The target is a DUF3847 domain-containing protein from Selenomonas.

Target sequence: MASLKQMEKRWENLRRKQEALQQEMKKTKRNMEVQRTNDIGRIIRKTGFPVHNMAILIGALVHAKERIDAGDHQTMDQYISCYTRFQAEHPDAGLDDFMEEAAVQQEEIPESLGSEGGEETNGE

Starting nanobody, numbered sequentially along the chain: EVQLVESGGGLVQAGGSLGLSCSASGLVIKYSLSGWYRQAPGKQREFVARIGVETLIKYADTVKGRFTISRDNAKNTVYLQMNSLKPEDTAVYYCSSTTIYGERYWGQGTLVTVSS

Computed backbone of the complex, before any changes:
């Protein structure tokens, strides 16, 4: 039979583990954000786009966003055609990894870390 | 009001085949990253297959060579053809689609049971 002191020590150890996991999750999230930014930059440079001219870079992005928001399917289909050529010419660009990263950024399954069903026995 | 509706689930004998469909409304499959996930009893949801813009297709190692993902842009529908089914493929299969703006949607799932 566990004593009150033993239960209090067990509670404190669990609390310390929870805090450590929260800190590791924060660090991992920040590292993922940095890696995503680096991957975007690497891919942009691989396209050969003139990234050192900020007026051209920003202008191109704003213009493209305006076409997308307007539902300009002709322009969007052209983007897809350009992407298809780029993918064929650069099979080593890691585009699959980038696509998986984008799919994960939304609602991944973090329940195993903070809200998993096995831990919601409320006795934790 | 995005909706993804899976259909085609059911009971099939091991070694058999089954085709799943995911009909989308409120988003355009052509410009989306769509895929299939599955969840077996007592397990976490796992990736099965995805199809992106044009030809970007990926499969989980456990289904490669047996499953084929495809889509029909005119019908706004994504398909999963499952061949050489094994009891281990028994799960609820979920369709997922991520819009061009990064917003992810899920269907309610369709049950696939593979009996030995």
């Amino acid at each position: 039979m566990a004593s009150l002191k033993q239960m209090e020590k067990r509670w404190e150890n669990l609390r310390r583990k929870q805090e450590a996991l929260q800190q590791e999750m924060k660090k991992t999230k920040r590292n993922m954000e940095v890696q995503r930014t680096n991957d975007i930059g690497r891919i942009i440079r691989k396209t050969g786009f003139p990234v050192h001219n900020m007026a051209i870079l920003i202008g191109a992005l704003v213009h493209a966003k305006e076409r997308i928001d307007a539902g300009d399917h002709q322009t969007m289909d052209q983007y897809i055609s350009c992407y298809t050529r780029f993918q064929a010419e650069h099979p080593d660009a890691g585009l699959d990894d980038f696509m998986e990263e984008a799919a994960v950024q939304q609602e991944e399954i973090p329940e195993s870390l903070g809200s998993e069903g096995g831990e919601e026995t409320n006795g934790e | 009001e995005v909706q993804l509706v899976e259909s085609g689930g059911g009971l099939v004998q091991a070694g058999g085949s089954l085709g799943l469909s995911c009909s989308a409304s409120g988003l355009v499959i052509k410009y989306s990253l769509s895929g299939w996930y599955r969840q077996a009893p007592g397990k976490q949801r796992e990736f099965v297959a995805r199809i992106g813009v044009e030809t970007l297709i990926k499969y989980a190692d456990t289904v490669k060579g047996r499953f084929t993902i495809s889509r029909d842009n005119a019908k706004n529908t994504v398909y999963l053809q499952m061949n050489s089914l094994k009891p281990e493929d028994t799960a609820v299969y979920y369709c997922s689609s991520t819009t061009i703006y990064g917003e992810r949607y899920w269907g309610q799932g369709t049950l696939v049971t593979v009996s030995s």

All structures and binding outcomes here are predicted by computer, not measured.

## Design 1

In the binder's CDR3, Thr98 has no steady contact and Gly102 only grazes target Gln106. What does p.Thr98Ile + p.Gly102Ile do?

It brings a predicted gain and becomes the reference. The pose shifts: both isoleucines meet target Met99 and Ala103, while Ile98 also reaches Glu100 and Ile102 reaches Ala102 and Gln106. Covering this largely nonpolar helical patch probably helps, though the two share the credit.

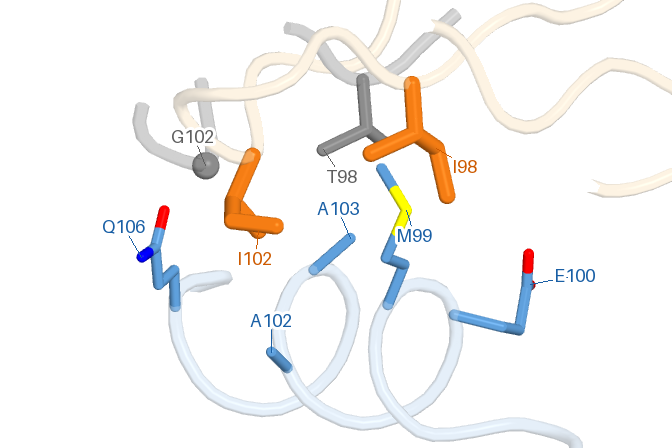
The site of p.Thr98Ile + p.Gly102Ile, with old side chains gray, new ones orange and target Met99, Glu100, Ala102, Ala103 and Gln106 blue. In every panel, a dashed line is a polar contact in that particular model; the text follows the consensus of the predictions, so the two can differ.

## Design 2

Binder Tyr101 rests on target Ile68 and hydrogen-bonds to Asp69, while Ile102 covers the Met99 patch. How does p.Tyr101Arg + p.Ile102Gly fare?

It scores far below the reference, and no reliable pose emerges. Removing two hydrophobic anchors at once may leave CDR3 too little grip.

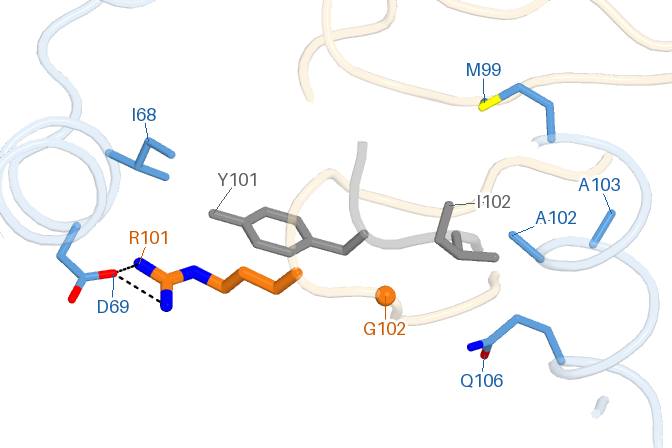
p.Tyr101Arg + p.Ile102Gly with target Ile68, Asp69, Met99 and Gln106.

## Design 3

Glu54, in the binder's CDR2, lies against target Tyr83. What follows from p.Glu54Tyr?

The modelled interaction gets weaker. The new ring still meets only Tyr83, and binder Lys58 loses its salt bridge to target Asp97. The bulk may disturb the loop without adding a partner.

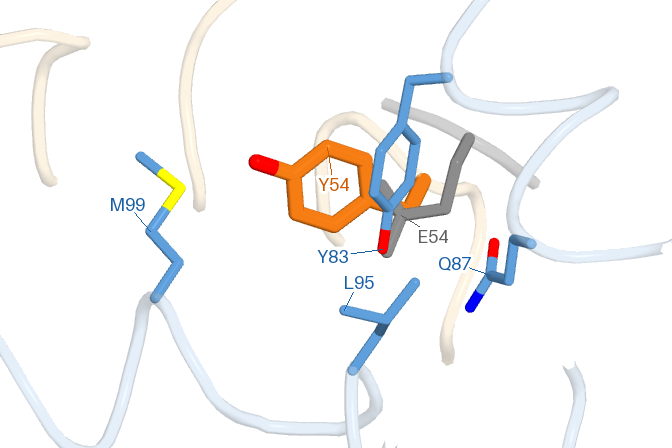
p.Glu54Tyr beside target Tyr83 and Gln87.

## Design 4

Binder Val53 sits on target Ile80, and binder Thr99 brushes target Met99. What is the effect of p.Val53Ile + p.Thr99Asp?

The prediction hardly moves, so the reference stays. Ile53 adds target Met99, but binder Leu33 loses it, and the new aspartate finds no steady partner. Contacts seem to be traded rather than added.

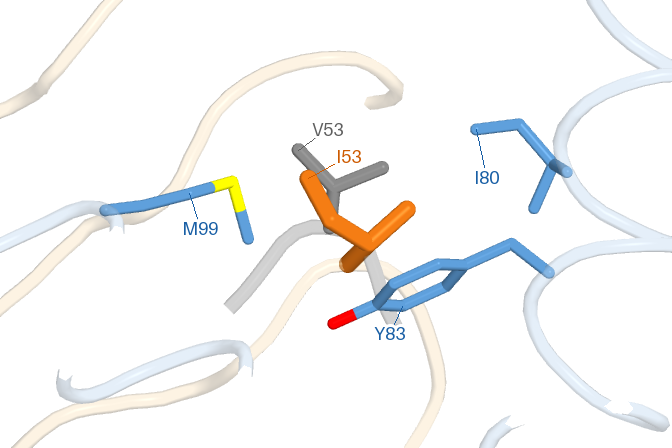
p.Val53Ile among target Ile80, Tyr83 and Met99.

## Design 5

Binder Glu54 touches target Tyr83, and Ile98 touches target Met99, Glu100 and Ala103. Where does p.Glu54His + p.Ile98Leu land?

It scores level with the reference and is not kept. His54 adds a hydrogen bond to target Thr84, while Leu98 loses Glu100 and the binder's Lys58 salt bridge disappears. These effects may cancel.

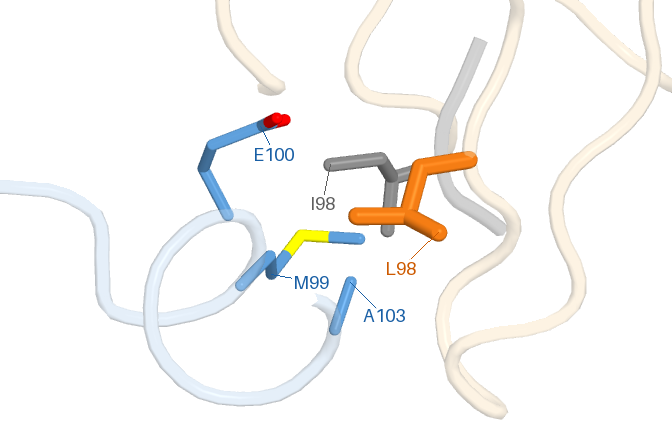
p.Ile98Leu facing target Met99, Glu100 and Ala103.

## Design 6

What happens when p.Glu54Gly removes the binder side chain lying against target Tyr83?

This is predicted to be advantageous and becomes the reference. Gly54 makes little contact, but binder Arg50 gains target Asp96 and a salt bridge to Glu100, and binder Leu56 moves from Asp96 to Gln87. Glycine may let CDR2 settle better, and it removes a negative charge facing an acidic target.

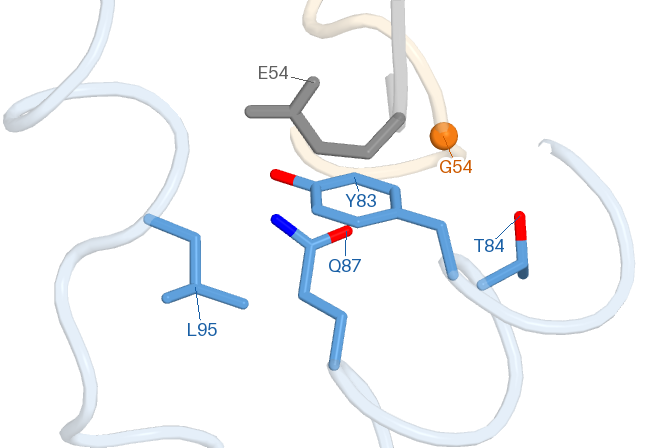
p.Glu54Gly near target Tyr83, Thr84 and Gln87.

## Design 7

Leu33, in the binder's CDR1, contacts target Asp96 and Met99, while CDR3 Arg104 pairs with target Glu100 and Glu107. How does p.Leu33Ser + p.Arg104Ile compare?

The result is a predicted loss. In a shifted pose, Ser33 keeps Met99 and hydrogen-bonds to target Asp97, while Ile104 merely leans on Glu107. Reduced nonpolar cover, lost charge pairing or both could be responsible.

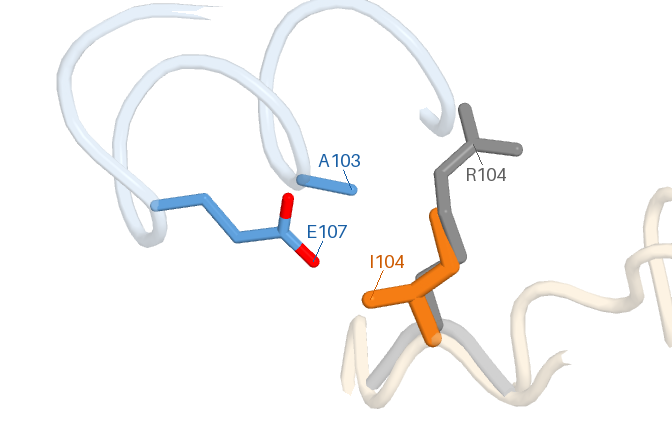
p.Arg104Ile near target Ala103 and Glu107, with the old binder laid onto the new pose.

## Design 8

Binder Tyr31 lies across target His73, Met76, Asp77 and Ile80, hydrogen-bonding to His73 and Asp77. Leu33 touches target Asp96 and Met99. What comes of p.Tyr31Phe + p.Leu33Phe?

The pair is predicted to be highly damaging. Phe31 keeps most of the packing but none of the hydrogen bonds, and Phe33 retains only Met99. The missing hydroxyl is a plausible cause, though crowding at position 33 could contribute.

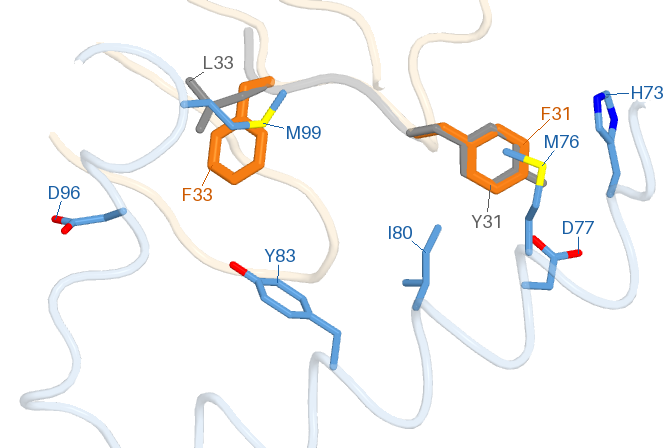
p.Tyr31Phe + p.Leu33Phe with target His73, Asp77, Ile80 and Met99.

## Design 9

Binder Leu56, in CDR2, rests against target Gln87. What does p.Leu56Ala change?

It is predicted to be tolerated, and the reference stands. Alanine only skims target Gln87 and Asp96, suggesting that leucine's contact with a polar side chain is worth little.

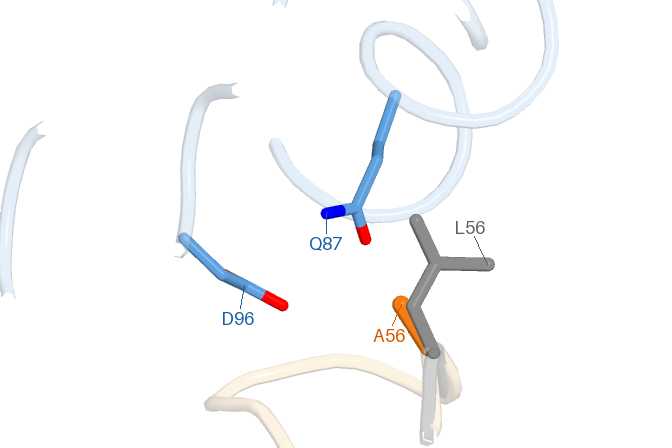
p.Leu56Ala near target Gln87 and Asp96.

## Design 10

Gly52, in the binder's CDR2, makes only glancing contact with target Asp96. What about p.Gly52Asn?

It is expected to hurt. Asn52 hydrogen-bonds to target Tyr83 and Asp96, but binder Leu33 loses Asp96. The new bonds may not repay the cost of fitting a side chain into a tight space.

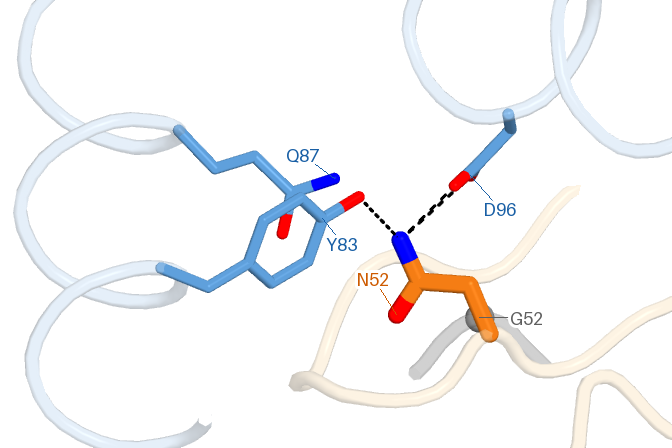
p.Gly52Asn with target Tyr83, Gln87 and Asp96.

## Design 11

Binder Arg104 forms salt bridges with target Glu100 and Glu107. How does p.Arg104Met fare?

Predicted binding is essentially unchanged, and the reference stays. Methionine just grazes target Ala103, Val104 and Glu107. The lost salt bridges apparently add little, perhaps because water competes for those charges.

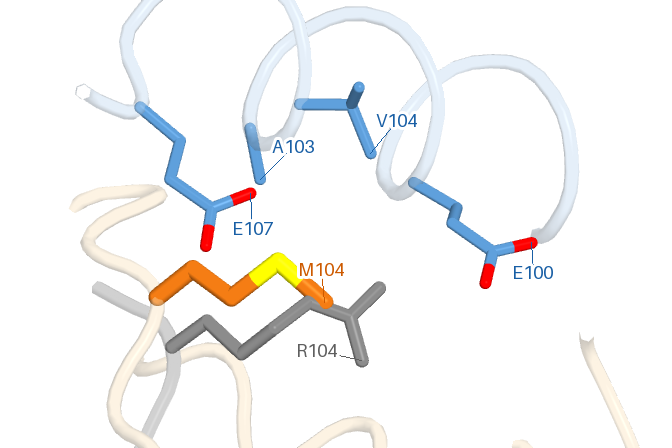
p.Arg104Met with target Glu100, Ala103, Val104 and Glu107.

## Design 12

Binder Ile98 presses on target Glu100 and Ala103. What does p.Ile98Val, one carbon smaller, do?

It scores below the reference. Valine reaches only Ala103, and binder Arg50 loses its salt bridge to Glu100. Isoleucine's extra length probably fills a gap beside that charge pair.

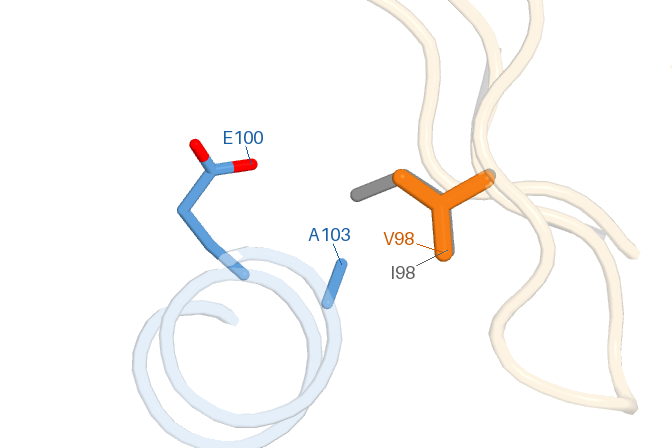
p.Ile98Val facing target Glu100 and Ala103.

## Design 13

Binder Gly52 sits just off target Asp96, and Val53 touches target Ile80 and Tyr83. What results from p.Gly52Tyr + p.Val53Trp?

The modelled interaction weakens. Tyr52 meets Asp96 and Trp53 adds target Met99, but the pose shifts and binder Leu33 and Arg50 lose Asp96. As with asparagine, a side chain at 52 may displace its neighbors, although tryptophan's share is unknown.

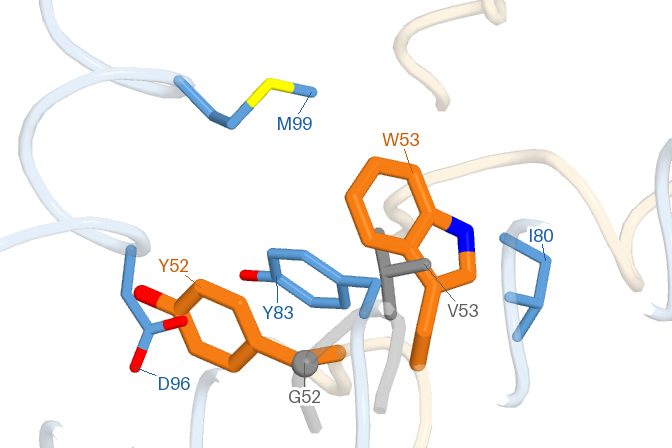
p.Gly52Tyr + p.Val53Trp with target Ile80, Tyr83, Asp96 and Met99.

## Design 14

Binder Ile100 brushes target Ile68 and Met76, while Ile102 covers target Met99, Ala102, Ala103 and Gln106. How does p.Ile100Tyr + p.Ile102Met compare?

There is no clear predicted change, and the reference remains. In a shifted pose, Tyr100 settles on Ile68 and Met76. Met102 keeps Met99 and Ala103 and forms a backbone hydrogen bond with target Val104. The new contacts may simply offset those lost.

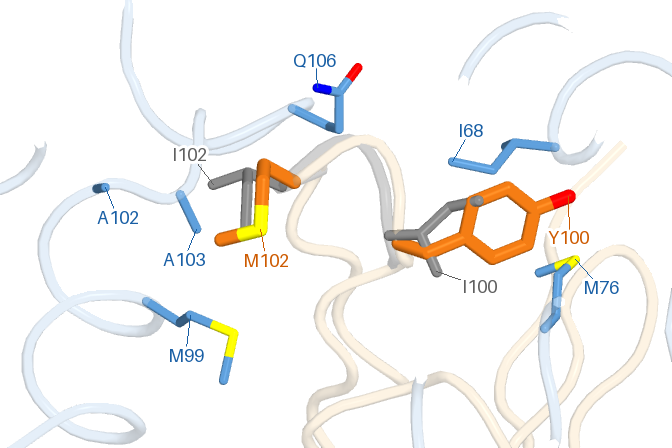
p.Ile100Tyr + p.Ile102Met with target Ile68, Met76, Met99 and Ala103.

## Design 15

Binder Arg50, in CDR2, touches target Asp96 and pairs with Asp97 and Glu100. Ile98 meets target Glu100 and Ala103. What does p.Arg50Tyr + p.Ile98His bring?

It brings a large predicted loss. The pose shifts, Tyr50 hydrogen-bonds to the Glu100 backbone and contacts Ala103, and His98 has no lasting contact. The acidic cluster loses a countercharge as a nonpolar contact vanishes, and either could matter.

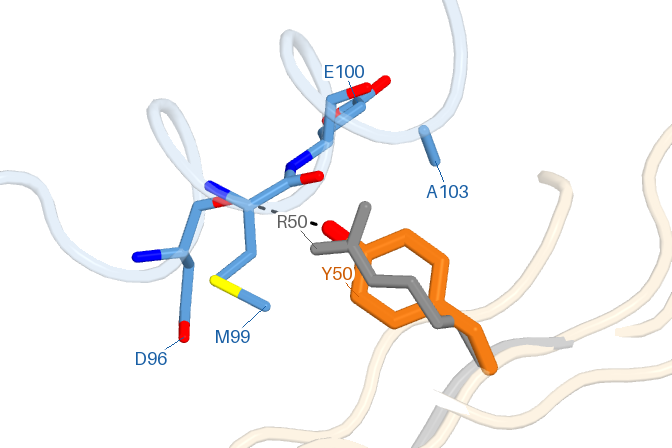
p.Arg50Tyr near target Asp96, Met99, Glu100 and Ala103, with the old binder laid onto the new pose.

## Design 16

Binder Ile102 spans target Met99, Ala102, Ala103 and Gln106. What happens with its isomer, in p.Ile102Leu?

The replacement is predicted to be damaging. Leucine keeps only Ala102 and Gln106. Since size is unchanged, its different branching probably accounts for missing Met99 and Ala103.

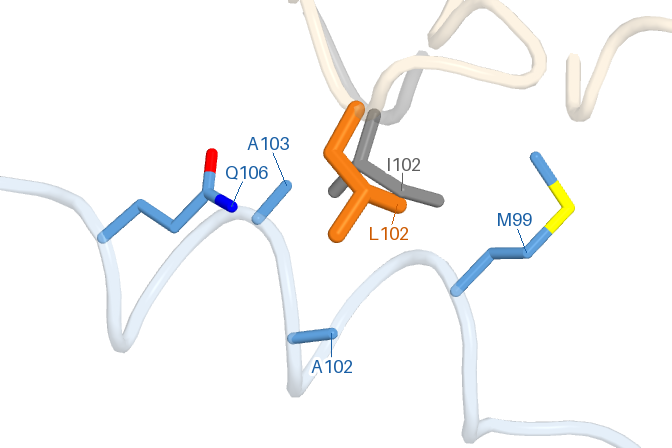
p.Ile102Leu with target Met99, Ala102, Ala103 and Gln106, the old binder laid onto the new pose.

## Design 17

Binder Val53 contacts target Ile80 and Tyr83, and Arg104 pairs with target Glu100 and Glu107. Where does p.Val53Gly + p.Arg104Gly land?

It scores far below the reference. The pose shifts, and both glycines make only faint contact. Because methionine is tolerated at 104, losing valine's hydrophobic contact is the likelier cause, though glycine could also loosen CDR3.

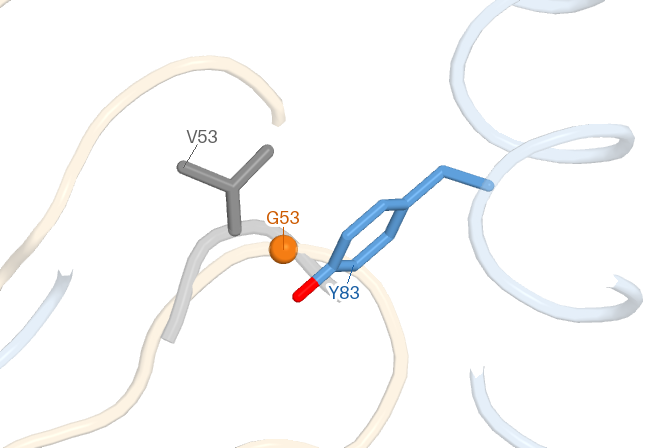
p.Val53Gly near target Tyr83, with the old binder laid onto the new pose.

## Design 18

Binder Thr55, in CDR2, skims target Thr84 and Gln87, and Ile100 skims target Ile68 and Met76. What is the effect of p.Thr55Gly + p.Ile100Val?

The modelled interaction gets stronger, and this becomes the reference. Val100 settles against Ile68, Gly55 has no steady contact, and binder Ile102 loses target Gln106. A closer CDR3 fit or a freer CDR2 turn may help, but the contacts do not single out either.

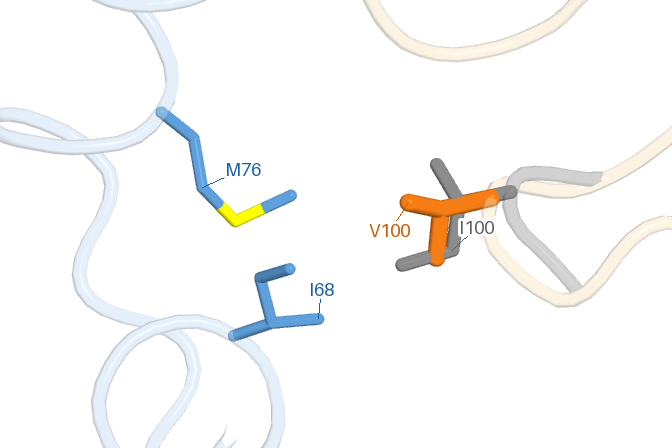
p.Ile100Val beside target Ile68 and Met76.

## What the predictions favor

Design 18 is the best overall and scores far above the start, carrying p.Glu54Gly + p.Thr55Gly + p.Thr98Ile + p.Ile100Val + p.Gly102Ile.

Final sequence: EVQLVESGGGLVQAGGSLGLSCSASGLVIKYSLSGWYRQAPGKQREFVARIGVGGLIKYADTVKGRFTISRDNAKNTVYLQMNSLKPEDTAVYYCSSITVYIERYWGQGTLVTVSS

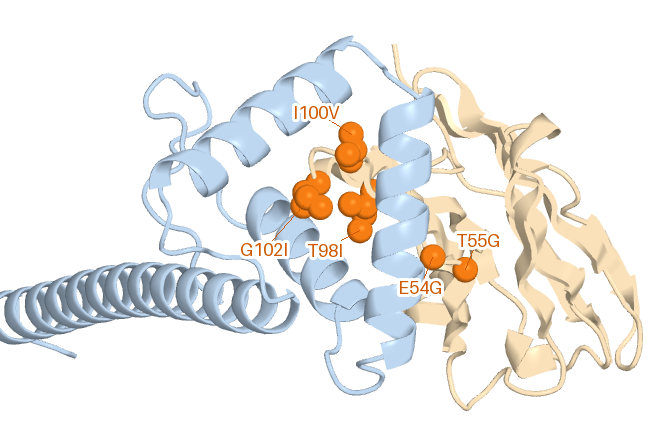
The whole final complex, with the target pale blue, the binder pale orange and side chains that differ from the start as orange spheres.

The predictions favor closely fitted hydrophobic side chains on the target's helices. Binder Ile98 and Ile102 cover the patch from target Met99 to Ala103, supported by Leu33. Binder Val53 sits on target Ile80, and Val100 and Tyr101 on target Ile68.

Polar groups complement that packing. Binder Tyr31 hydrogen-bonds to target His73 and Asp77, Tyr101 to Asp69, and framework Tyr37 to Glu100. Positive charges face the target's acids: binder Lys30 at Asp77, Lys58 at Asp97, and Arg50 at Asp97 and Glu100. Support for Tyr31, Leu33, Arg50, Val53 and Tyr101 comes from paired replacements, so their individual importance is less certain.

In the binder's CDR2, glycine is favored at 52 and 54 and fits at 55. Leu56 can shrink and Arg104 can lose its charge with little predicted effect. The predictions argue against side chains at 52, tyrosine at 54, valine at 98, leucine at 102, and stripping two anchoring side chains at once.